# Mutations at a minibinder interface with a Pseudomonas YCII-related protein

An arginine projecting from a helix distinguished the binding site on the target, a YCII-related domain-containing protein from Pseudomonas sp. The site also included hydrophobic side chains and a glycine-containing loop. Nothing here was measured: all structures and effects were predicted.

Target sequence: MVALFCIFGHDLLDGKSSERRAAARIKHFERLKASVESGQVLFAGSTLSGDGVMKVSVIVGDFVDQASVEAWVQAEPYVANGAWAKVEISPMFVAVNDSKITPAWLKSINNFLGTVRD

Starting binder, 85 residues: DDDDDDDDDAVAELVIAFLEKFGEEEAGAFVSPDEWVMVMNYYLKRGRYREVERLADDLAENFPGLPGLQARIARVREKLAAARQ

Target Arg25 initially formed a salt bridge with binder Glu35, hydrogen-bonded to the backbone of binder Phe30 and lay against binder Phe18. Binder Asp34, Gly68, Leu69 and Arg72 hydrogen-bonded to the backbone of the target loop spanning Gly50 to Gly52. Below, residues belong to the binder unless assigned to the target.

## Asp7Ala and Leu14Gln

Asp7Ala with Leu14Gln strengthened predicted binding, and the variant became the running best. In the first helix, Gln14 kept leucine's contact with target Ala22 and added packing and a hydrogen bond to target Arg25. Ala7 removed a negative charge near target Glu19. Either change may have helped, although Phe18 and Lys21 lost contact with target Ile26.

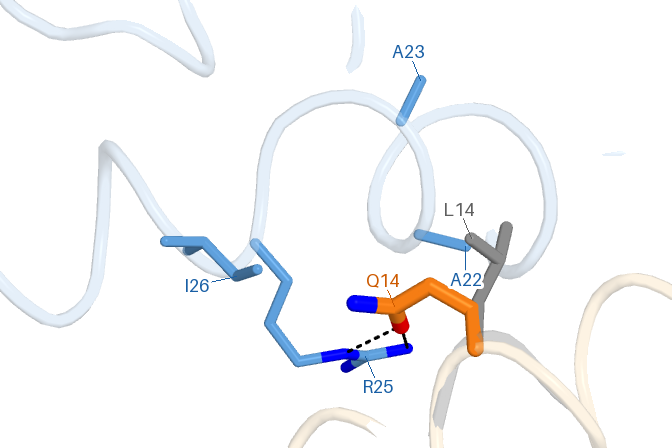
Leu14Gln, with the old side chain gray, the new one orange, and target Ala22, Ala23, Arg25 and Ile26 blue. Only one of the repeated predictions is pictured each time, with dashes for its possible hydrogen bonds; the description keeps to bonds found in a majority of the models.

## Glu35Ala and Arg72Val

Glu35Ala with Arg72Val produced far looser predicted binding than the running best. Glu35 had paired with target Arg25, and Arg72 had bonded to the backbone of target Asp51. Neither new side chain could make such polar interactions, a plausible cause, but the variant could not be placed reliably on the target.

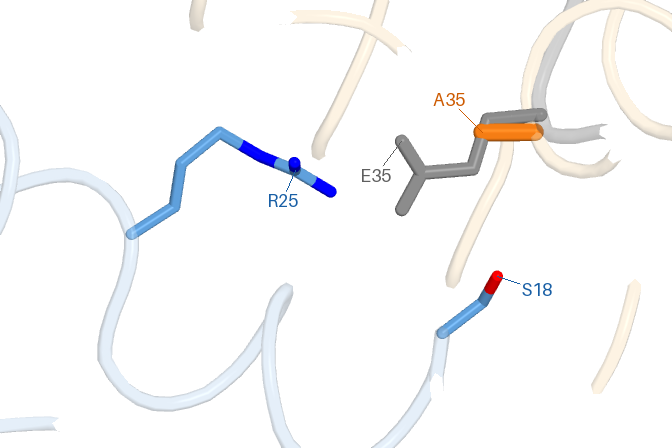
Glu35Ala, overlaid on the earlier pose, with target Ser18 and Arg25.

## Ala7Asp and Leu69Phe

Per the model, Ala7Asp with Leu69Phe probably lowered affinity. Asp7 put a carboxylate beside target Glu19, which alanine had only grazed, suggesting repulsion. Phe69 retained leucine's backbone bond to target Gly50 and contact with target Asp51, leaving its role unclear.

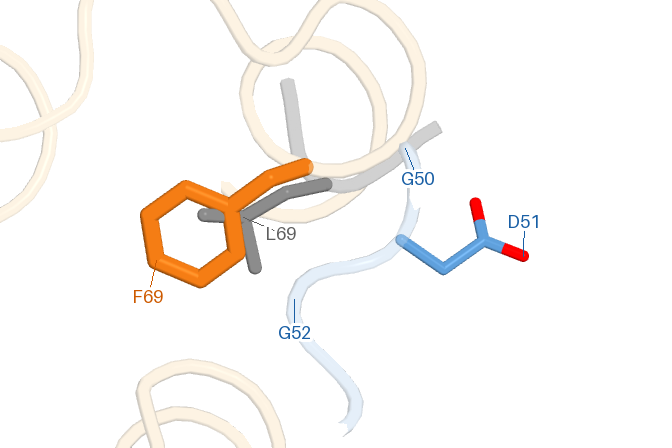
Leu69Phe with target Gly50, Asp51 and Gly52.

## Val11Leu

When Val11Leu was modeled, the stability of the complex was essentially unaffected. Valine in the first helix had touched target Ser18 and Glu19, whereas leucine kept only the serine contact. The extra carbon apparently offered no advantage, and Val11 stayed.

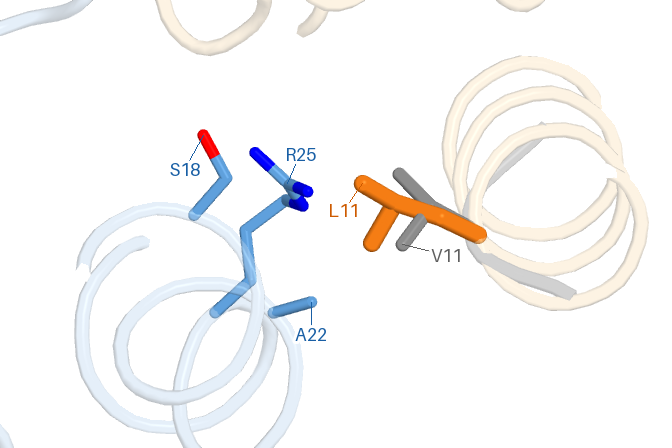
Val11Leu with target Ser18, Ala22 and Arg25, the old binder overlaid on the new pose.

## Val11Tyr and Leu66Thr

The Val11Tyr and Leu66Thr variant was predicted to bind less tightly than the running best. Tyr11 shifted onto target Ala22, and the hydrogen bonds from Gln14 to target Arg25 and from Asp34 to target Ser18 disappeared. Loop residue Thr66 only skimmed target Leu48 and Gly50, where leucine had packed. Tyrosine's bulk, the lost hydrophobic contact or both could have been responsible.

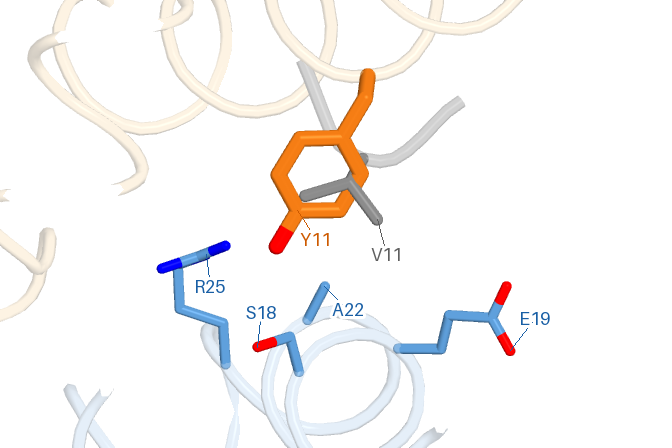
Val11Tyr with target Ser18, Glu19, Ala22 and Arg25.

## Glu26Ala

The modeled Glu26Ala complex was about as tight as that of the running best. Alanine removed a salt bridge from the second helix to target Lys33, which may have contributed little because water competes for such charges. The mutation was not kept.

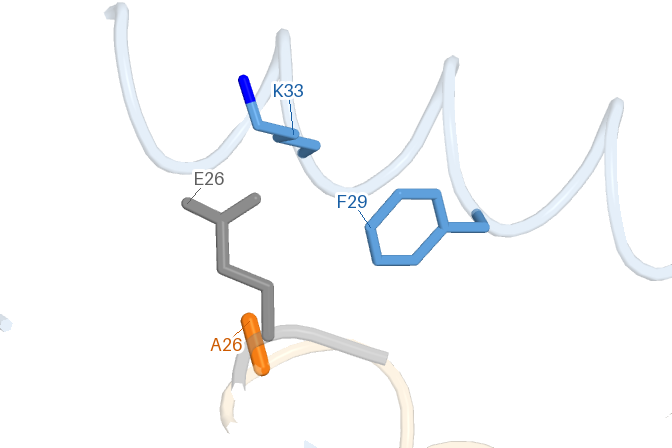
Glu26Ala with target Phe29 and Lys33.

## Ala7Asp and Glu78Arg

Ala7Asp with Glu78Arg weakened predicted binding. Asp7 again brought a like charge close to target Glu19, while position 78 made no lasting target contact in either form. Repulsion was the simpler explanation, although Ala7Asp was not tested alone.

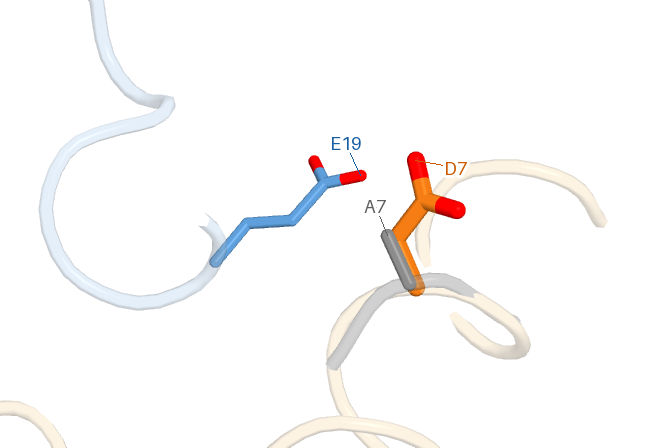
Ala7Asp with target Glu19.

## Val31Ile and Pro67Leu

Val31Ile with Pro67Leu produced tighter predicted binding than the running best, and both were carried forward. Loop residue Val31 had scarcely reached target Arg25, whereas the longer isoleucine rested against it. Phe18 also regained target Ile26, while position 67 remained at the fringe of target Gly50. The added packing suggested a role for Ile31, without excluding a backbone effect from replacing proline.

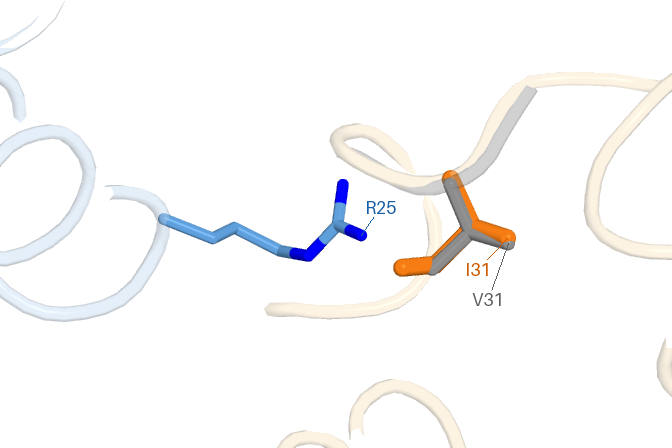
Val31Ile with target Arg25.

## Ser32Gly and Glu35Gln

Per the model, Ser32Gly with Glu35Gln probably left affinity about the same, and neither was kept. Gly32 gave up most of serine's contact with target Met54. Gln35 still touched target Ser18 and replaced the salt bridge to target Arg25 with a hydrogen bond, suggesting that a neutral polar partner could suffice.

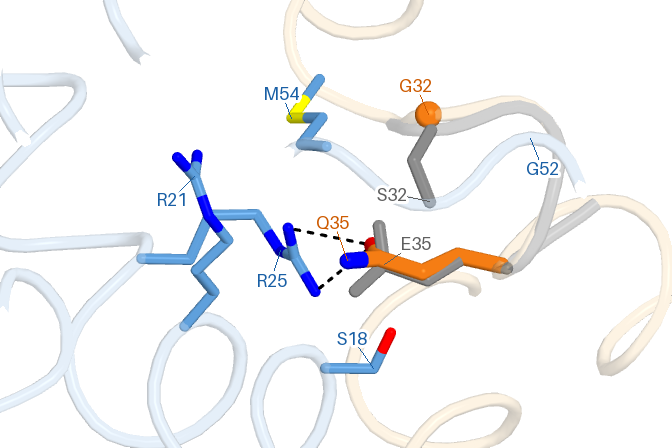
Glu35Gln and Ser32Gly with target Ser18, Arg21, Arg25, Gly52 and Met54.

## Leu55Ile

When Leu55Ile was modeled, the complex was stabilized, and the variant became the running best. Neither side chain at this position in the fourth helix made sustained contact with the target, so the contacts did not explain the gain.

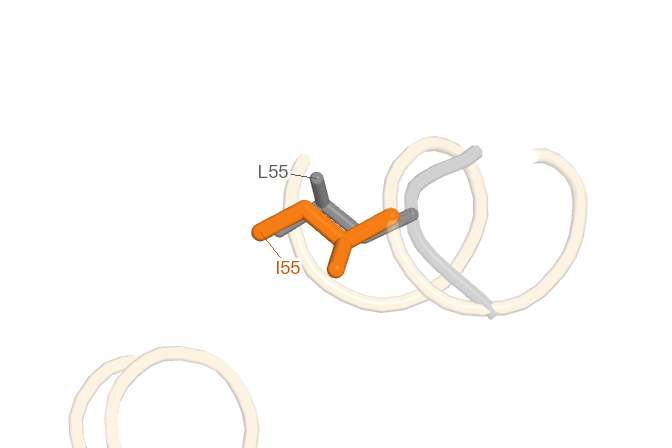
Leu55Ile, with no target residue near enough to be drawn.

## Phe30Tyr and Pro33Tyr

The Phe30Tyr and Pro33Tyr variant was predicted to bind far less tightly than the running best. Tyr30 preserved phenylalanine's contacts with target Arg25, His28, Phe29 and Leu32. In the third helix, Tyr33 still met target Leu48 but exchanged packing against target Gly52 for a backbone hydrogen bond. Phe22 lost target Glu30. These modest changes hardly explained so large a loss, though proline's rigidity may have mattered.

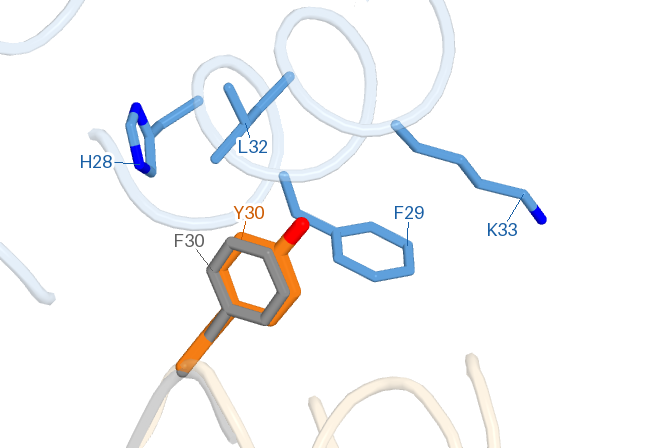
Phe30Tyr with target His28, Phe29, Leu32 and Lys33.

## Phe30Leu and Pro33Ile

The modeled complex carrying Phe30Leu and Pro33Ile was far weaker than that of the running best. Leu30 no longer reached target His28 or Leu32. Ile33 kept proline's contacts, but neighboring Asp34 lost its backbone bond to target Gly52 and its contact with target Val53. Proline may therefore have helped align this segment with the target loop.

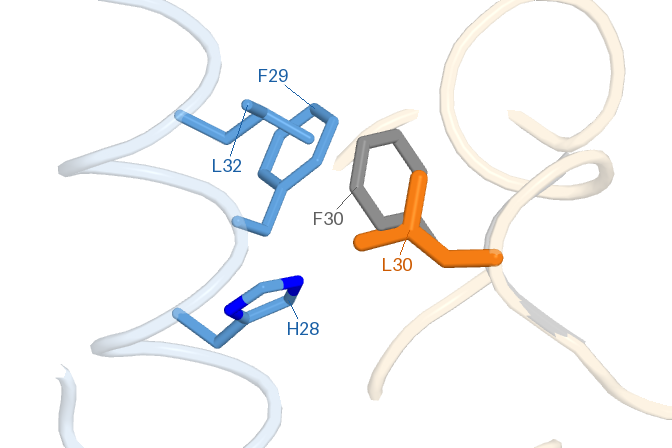
Phe30Leu with target His28, Phe29 and Leu32.

## Ser32Met and Leu69His

Ser32Met with Leu69His greatly weakened predicted binding. Met32, like serine, touched target Met54. His69 kept the backbone bond to target Gly50 but lost contact with target Asp51, and Leu66 separated from target Leu48. Poorer packing around the target loop may have outweighed a new salt bridge between Glu35 and target Arg21.

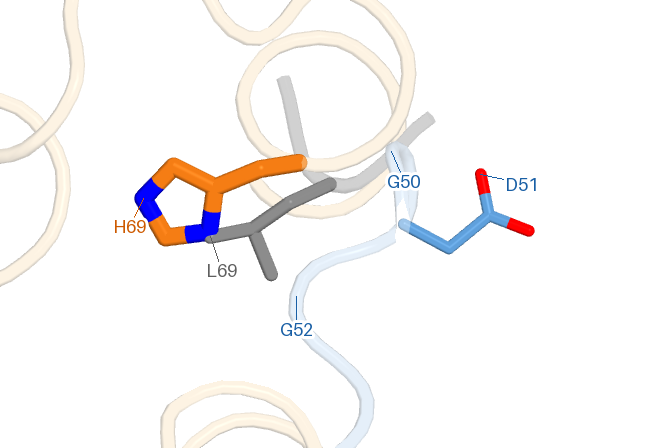
Leu69His with target Gly50, Asp51 and Gly52.

## Ala27Gly and Pro33Asn

Ala27Gly with Pro33Asn produced far looser predicted binding than the running best. Gly27 largely lost alanine's contact with target Phe29. Asn33 gained a backbone bond to target Gly52 but left target Leu48, and Leu69 lost target Asp51. Both mutations reduced nonpolar surface and freed the backbone, so either could have contributed.

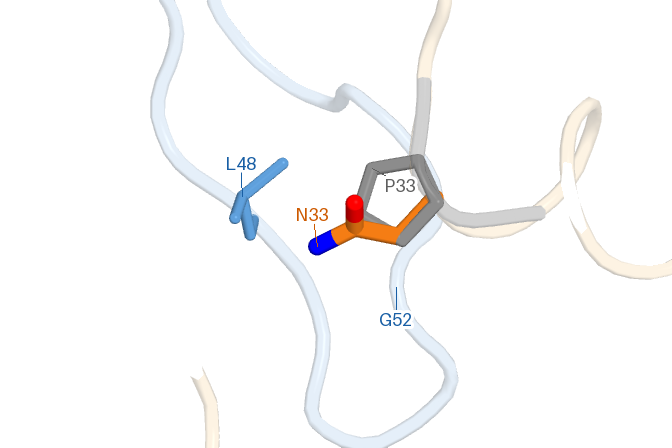
Pro33Asn with target Leu48 and Gly52.

## Ser32Leu and Leu69Met

Per the model, Ser32Leu with Leu69Met probably lowered affinity sharply. Binder Leu32 kept the contact with target Met54 and also reached target Arg21, while Met69 reproduced leucine's interactions with target Gly50 and Asp51. The contacts left the loss unexplained, though both variants that enlarged position 32 while replacing Leu69 fared badly.

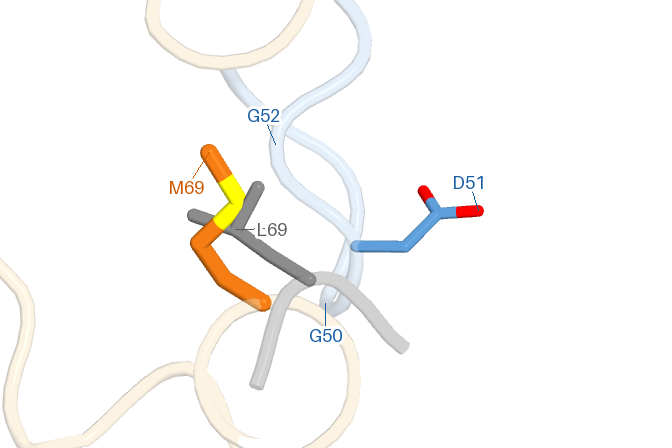
Leu69Met with target Gly50, Asp51 and Gly52.

## Val15Ile and Phe30Ile

When Val15Ile with Phe30Ile was modeled, stability was largely unaffected, and neither was kept. Position 15 only brushed target Arg25 in either form. Ile30 lay against target Arg25 and Phe29 but lost the backbone hydrogen bond and the contacts with target His28 and Leu32. This tolerance pointed toward Pro33 replacement as the likelier cause of the earlier losses involving Phe30.

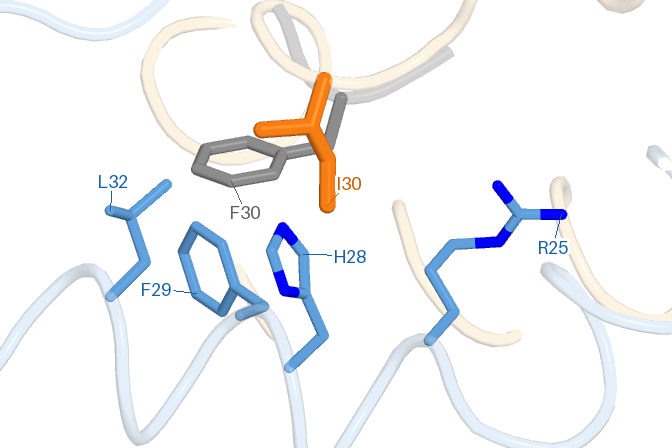
Phe30Ile with target Arg25, His28, Phe29 and Leu32.

## Leu69Phe

The Leu69Phe variant was predicted to bind less tightly than the running best. Phe69, in the fifth helix, retained leucine's interactions with target Gly50 and Asp51 and also touched target Gly52. Lost contacts thus did not explain the result; the larger, flat ring may have fitted the loop less well.

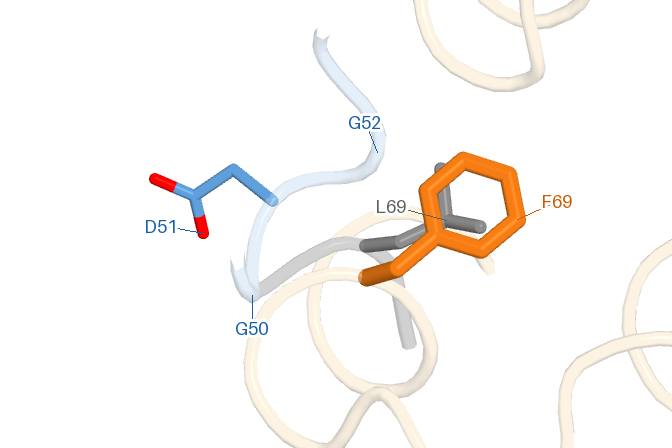
Leu69Phe beside target Gly50, Asp51 and Gly52.

## The design combining Asp7Ala, Leu14Gln, Val31Ile, Leu55Ile and Pro67Leu

The overall best design carried these five mutations and was predicted to bind far better than the starting binder, with a confidently modeled interface.

Final sequence: DDDDDDADDAVAEQVIAFLEKFGEEEAGAFISPDEWVMVMNYYLKRGRYREVERIADDLAENFPGLLGLQARIARVREKLAAARQ

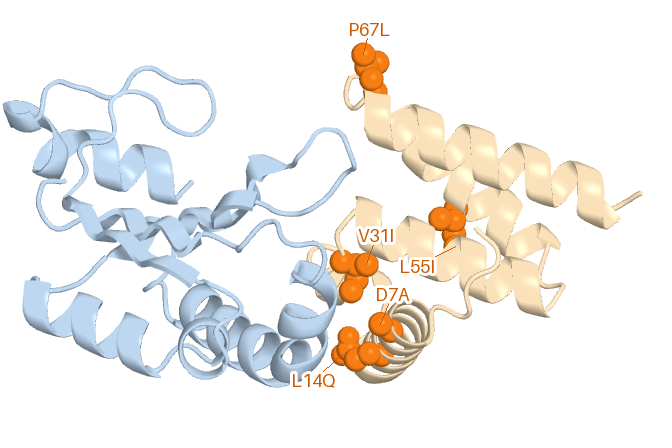
The final complex, with the target pale blue, the binder pale orange and the mutated side chains as orange spheres.

## What the predictions favored

Along the target helix, the predictions favored surrounding target Arg25 with polar partners at binder positions 14 and 35 and hydrophobic side chains at 18 and 31. Phe18, Phe22, Ala27 and a hydrophobic residue at 30 covered target Phe29. The salt bridge from Glu26 appeared dispensable, as did the charge at 35 and the ring at 30 in paired mutations.

At target Leu48 and the adjoining loop, they favored proline at 33, a small residue at 32 and leucines at 66 and 69, alongside hydrogen bonds to the target backbone from positions 34, 68, 69 and 72. Away from the interface, isoleucine was preferred to leucine at 55.

The clearest choice to avoid was phenylalanine at 69. Evidence from paired mutations also argued against aspartate at 7, tyrosine at 11, threonine at 66, glycine at 27, bulk at 32, replacing Pro33, and removing the polar side chains at 35 and 72 together.